Designing a minibinder against shikimate kinase

The binder covers a surface of Bacillota shikimate kinase where several loops meet the surrounding helices. Nonpolar side chains and glycine-rich stretches lie here among both acidic and basic residues.

Target sequence: MSNIVLIGIMGCGKSTVGKALAKALQYQFIDADDYLVDKYQMSIPDMFAISEDYFRDRESACLDDFVSKDHSVIAMGGGVIKRAENHPKLKKIGKVIYLDRPIEDIVNDVDTSGRPLLKDGAEKLYALDKERRALYEAAADVQLINDGSVEDMVAKIKDHWED

Starting minibinder, 67 residues: SKKELNERLEDEHYPHAMKLLKILLAAEKAKAAGKKPAISDKEHHRLMFMFDYYFDRMEMYSAFAKQ

A model of the two together, with the target as the first chain:
Amino acid sequence: MSNIVLIGIMGCGKSTVGKALAKALQYQFIDADDYLVDKYQMSIPDMFAISEDYFRDRESACLDDFVSKDHSVIAMGGGVIKRAENHPKLKKIGKVIYLDRPIEDIVNDVDTSGRPLLKDGAEKLYALDKERRALYEAAADVQLINDGSVEDMVAKIKDHWED
Amino acid sequence: SKKELNERLEDEHYPHAMKLLKILLAAEKAKAAGKKPAISDKEHHRLMFMFDYYFDRMEMYSAFAKQ
């Protein structure tokens, strides 16, 4: 069983790091939200328009599909840890890595990307991090601070990866 | 179709994220001022998840510059 599961708050680098890591390991990269859209032929906003539970039920069902994957890096949606029943499912899939990116780095990235946050928007991100941090910590096998380059984070993950 | 849908959503992620953030911040400011927010607590929770989704998808345009 050789899967790596990436979790973390929005902007933490799950997709960017995940793609780079998958390339470095010659693994498949799976974005869980894209998988969900493909499986159900429905956009995530349309699922939420029905209800949050409609989306969350399907998100949880996709975790069961991922258990049978191999040699995959799987980037999870930021809210996957909200349902406690998902935590053991994530650990069944593979090694769960929490990418802990400093919120100020996320804010600075957005501000310098030409897509600035609204005034007070950064405080929303700090509040969300405070709300969710314990859930990410509970779900994760490993917590890694992502305060460097993508290459730095890939190297840190590879140092913790054994098979 | 599925690829096309994902590509279209990526193109619109920042405007949607900012629209939702504006609504959320206005509701929180009203509540902090002792006023009735324009959205219910249930709707606030749902919009927070949608903001999370759109903002997370913006990461593809991130200044994680080395990719």

The binder's first helix lies along the target from R115 to K124. Its second sets F51 and F55 against target M10 and Y53 against target I44 and P45, while binder D52, D56 and R57 form salt bridges. All structures and binding effects here come from computation, and only experiments could confirm them. Each mutant makes one substitution in the incumbent, the best design so far, and is compared with it.

1. S62H leaves predicted binding about the same. The serine, on the second helix, has no stable contact with the target, and the histidine only grazes target D109. Neither seems to contribute much, and the starting design remains the incumbent.

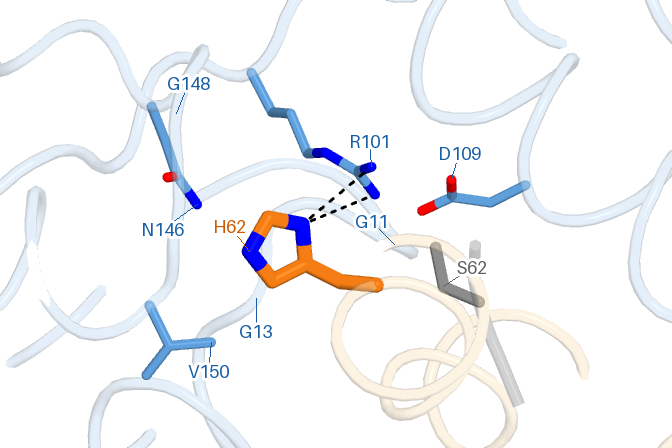
S62H near target D109, with the old binder overlaid on the new pose, the old side chain gray, the new one orange and target residues blue. Dashes in these pictures mark polar contacts in a single prediction; some don't hold up in repeat predictions, and the text doesn't count them.

2. D56P is predicted to bind more weakly. The aspartate rests against target M10 and pairs with target K14. The mutant cannot be placed reliably, so its contacts are unknown, but proline removes the charge and probably distorts the second helix. D56 stays.

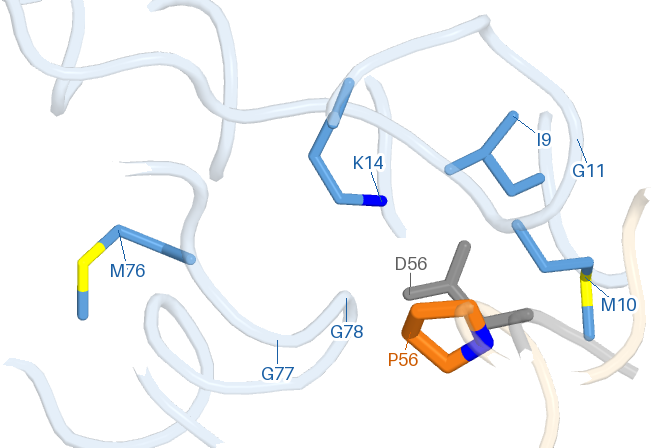
D56P near target M10, G11 and K14, with the mutant overlaid on the earlier pose.

3. With F49G, the design is predicted to bind far more tightly. The phenylalanine lies against target F48, R56 and K82, whereas glycine hardly reaches the first two. Binder D52, a helical turn away, now touches target G78 and hydrogen-bonds to the backbone of target G79. Removing the ring may let the helix settle closer to this loop. The mutant becomes the incumbent.

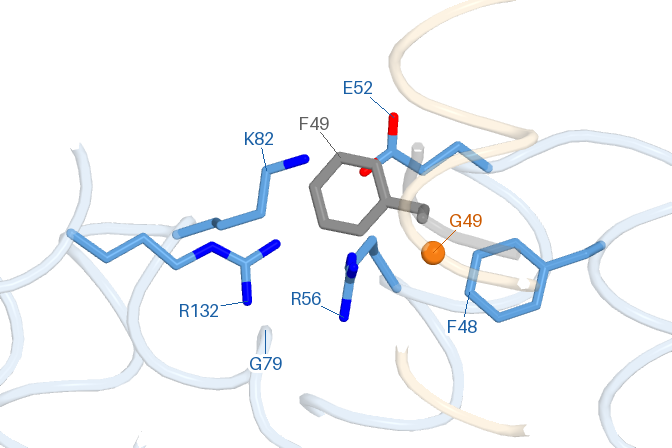
F49G beside target F48, R56, G79 and K82.

4. Y54W makes little difference to predicted binding. Both rings lean on target P45, and the larger tryptophan finds no additional partner, which may be why its extra surface adds nothing. The incumbent keeps its tyrosine.

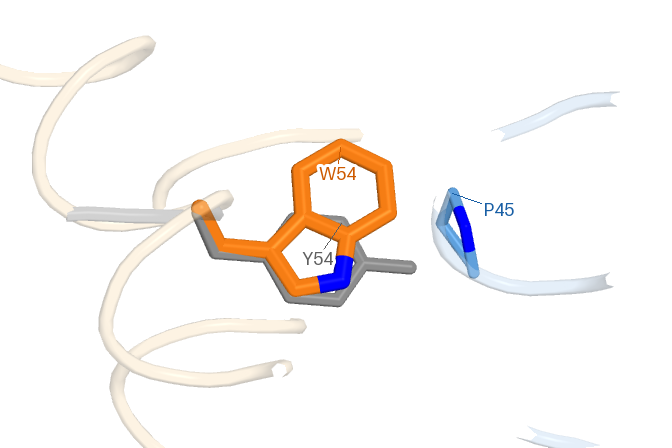
Y54W beside target P45.

5. D52E is predicted to bind about as tightly as the incumbent. Glutamate preserves the contact with target M10 and the salt bridge to target R132, while exchanging target G78 and G79 for L128. The gains and losses appear to balance, and the substitution is not kept.

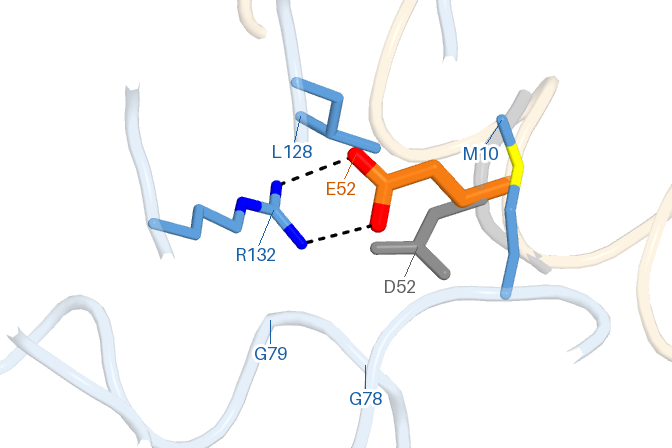
D52E among target M10, G78, G79, L128 and R132.

6. Predicted binding holds steady with Y53F. Phenylalanine meets target D33, I44 and P45 just as tyrosine does, suggesting that the ring matters more than its hydroxyl. Binder D52 loses its hydrogen bond to target G79 at no evident cost. The incumbent stands.

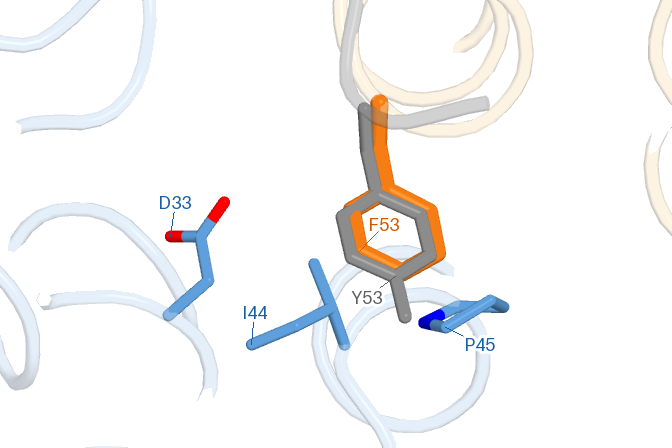
Y53F beside target D33, I44 and P45.

7. D52Y is predicted to bind far more weakly. Tyrosine touches target I9, M10, L128 and R132, but gives up the salt bridge to R132 and the contacts with target G78 and G79. Binder D56 also loses a hydrogen bond to the backbone of target G11. A bulky, rigid ring may fit poorly here and displace its neighbours, so D52 stays.

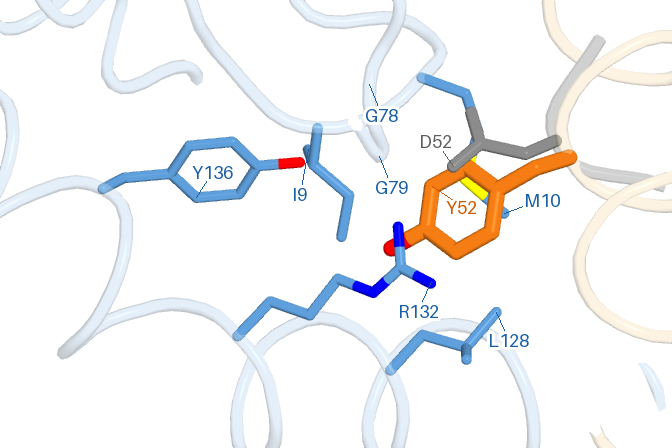
D52Y among target I9, M10, G78, L128 and R132.

8. The M48E mutant is predicted to bind more tightly. Like methionine, glutamate lies against target K124 and L128, but it adds a salt bridge to K124, which binder L24 now touches too. The new charge pair plausibly outweighs repulsion from nearby target E131. M48E joins F49G in the incumbent.

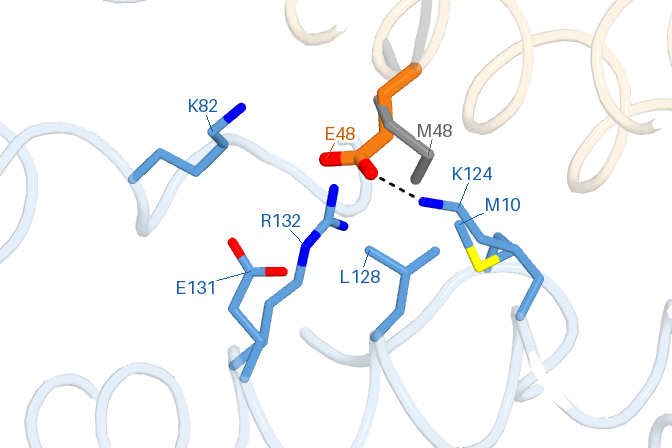
M48E beside target K124, L128 and E131.

9. D11Q has no appreciable effect on predicted binding. The aspartate, on the first helix, forms a salt bridge with target R115, while glutamine has no lasting partner. That bridge seems dispensable, as charge pairs often are when water competes for them. The incumbent is unchanged.

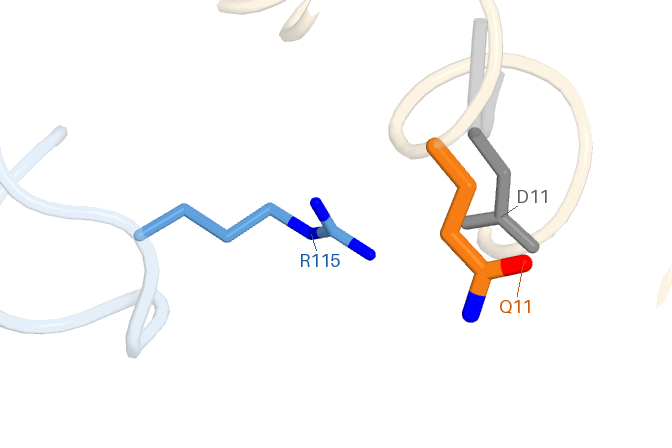
D11Q near target R115.

10. K22R is predicted to bind much as the incumbent does. Lysine and arginine both rest against target L118, presumably through their hydrocarbon stems, and they carry the same charge. This conservative substitution is not carried forward.

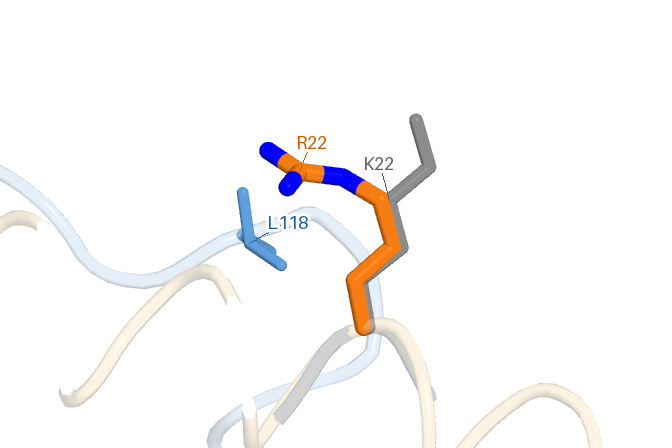
K22R beside target L118.

11. With M60V, predicted binding is essentially unchanged. Methionine touches target S15, whereas valine meets target D109 and V110. Binder Y61 gains contacts as binder E59 and S62 lose hydrogen bonds, so this end of the second helix may have several comparable ways to sit. M60 stays.

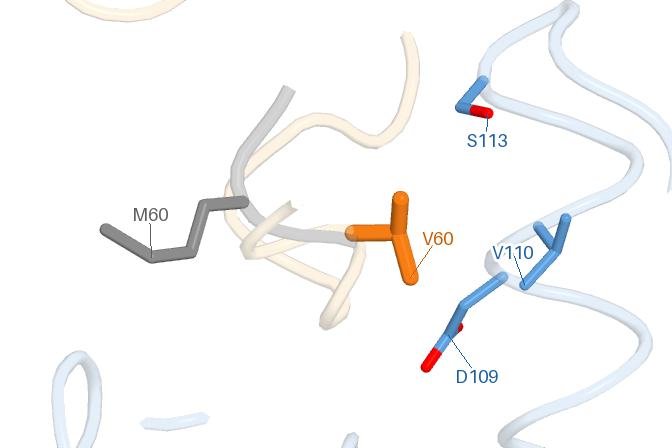
M60V near target D109, V110 and S113, with the old binder overlaid on the new pose.

12. The K22W mutant is predicted to bind more weakly. Tryptophan fails to keep the lysine's contact with target L118 and finds no replacement. Along the first helix, binder L21 also loses target L118, binder Y14 its hydrogen bond to target P116, and binder D11 its bridge to target R115. The large ring probably unsettles the helix against this loop, and the incumbent keeps K22.

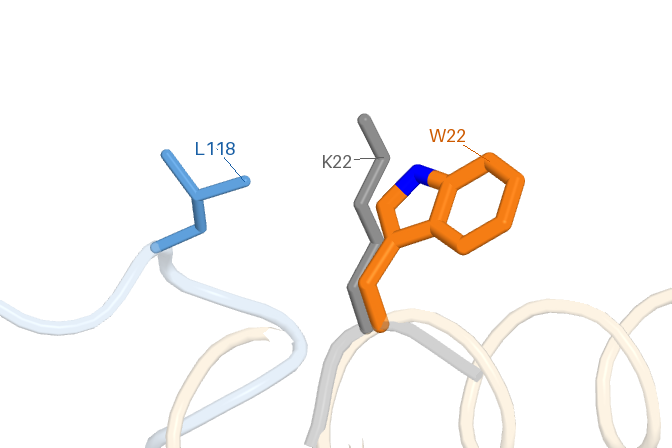
K22W near target L118.

13. With F51D, the design is predicted to bind far more weakly. Phenylalanine nestles against target M10 and L125, while aspartate makes no persistent contact, and neighbouring binder D52 loses target M10 and G78. A short, charged side chain is likely a poor match for this nonpolar patch. New hydrogen bonds to the target backbone elsewhere do not compensate, and F51 stays.

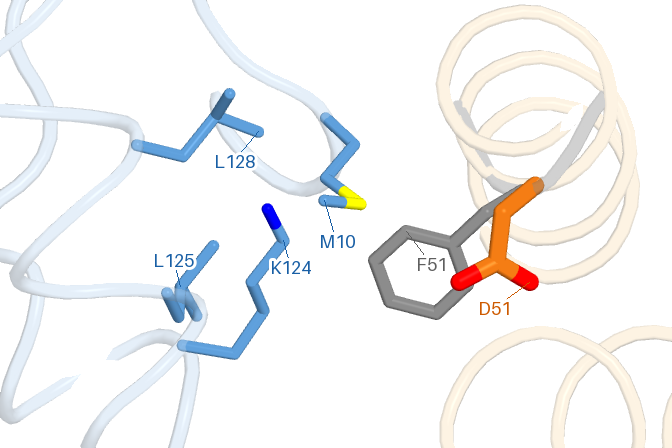
F51D near target M10, L125 and L128.

14. D52M leaves predicted binding level with the incumbent's, and is not adopted. Methionine keeps the contacts with target M10 and G78 and adds target L128, but cannot form the salt bridge to target R132. Nonpolar contact may make up the difference. Since the charge is replaceable, the result with tyrosine more likely reflects bulk and shape than the lost bridge alone.

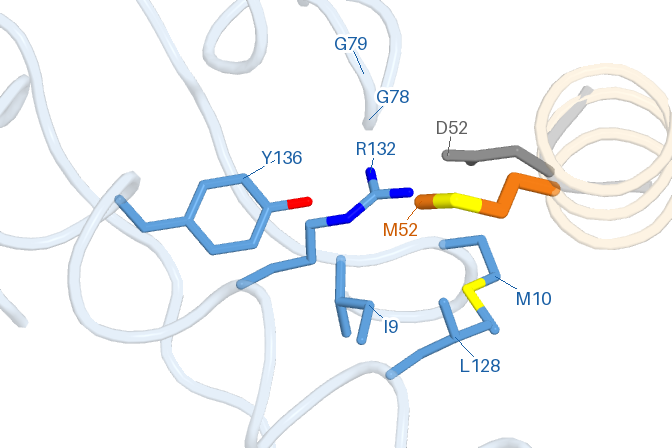
D52M among target M10, G78, L128 and R132.

15. Y53K is predicted to bind far more weakly. Tyrosine lies against target D33, I44 and P45, but no trustworthy arrangement emerges for the mutant, so any explanation is tentative. Because phenylalanine is tolerated, the loss of a broad aromatic face is a reasonable guess. The incumbent retains Y53.

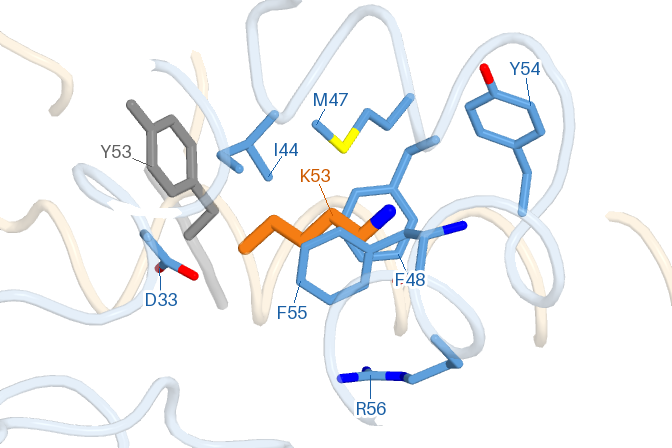
Y53K near target D33, I44 and F48, with the mutant overlaid on the earlier pose.

16. With Y54H, the design is predicted to bind more tightly. Tyrosine sits against target P45, which histidine only brushes. Elsewhere, binder L21, F51 and F64 gain contacts with target L117, L128 and K19 respectively, while binder E59 and S62 lose hydrogen bonds. A ring smaller than tyrosine's or tryptophan's may allow better seating, though the local contacts do not explain the gain. The mutant becomes the incumbent.

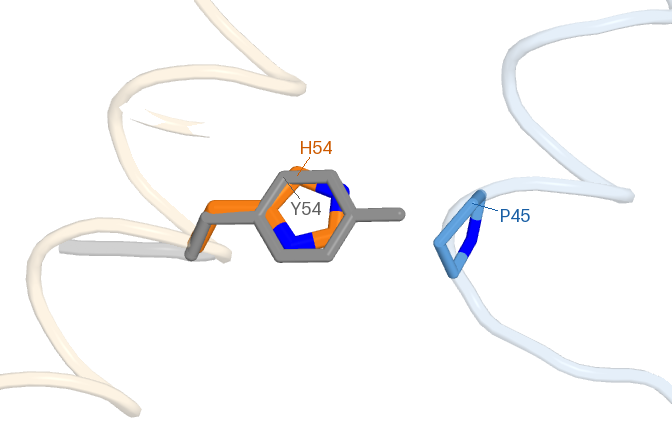
Y54H beside target P45.

The best design overall carries F49G, M48E and Y54H, and is predicted to bind far more tightly than the start. Its interface is modelled with confidence.

Final sequence: SKKELNERLEDEHYPHAMKLLKILLAAEKAKAAGKKPAISDKEHHRLEGMFDYHFDRMEMYSAFAKQ

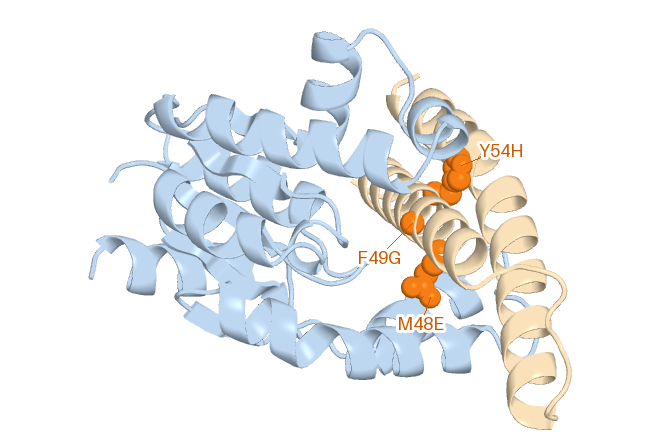
The final complex, with the target pale blue, the binder pale orange and the substitutions M48E, F49G and Y54H marked by orange spheres.

The predictions favor a second helix with aromatic side chains on the target's nonpolar patches: binder F51 against target M10, L125 and L128, and tyrosine or phenylalanine at binder position 53 against target I44 and P45. Around these they favor complementary charges, with binder E48 facing target K124 and binder D56 facing target K14. Binder F55 adds nonpolar contact and binder R57 pairs with target D31 and D34, although no mutant tests either.

Nearby, modest size is favored. Binder position 49 fares far better with glycine than phenylalanine, and position 54 better with histidine than tyrosine. Position 52 accepts aspartate, glutamate or methionine. On the first helix, lysine or arginine at position 22 suits target L118, while the substitutions tried at binder positions 11, 60 and 62 matter little. In the binder, the predictions argue against proline at 56, charged replacements for the rings at 51 and 53, and bulky aromatics at 22, 49 and 52.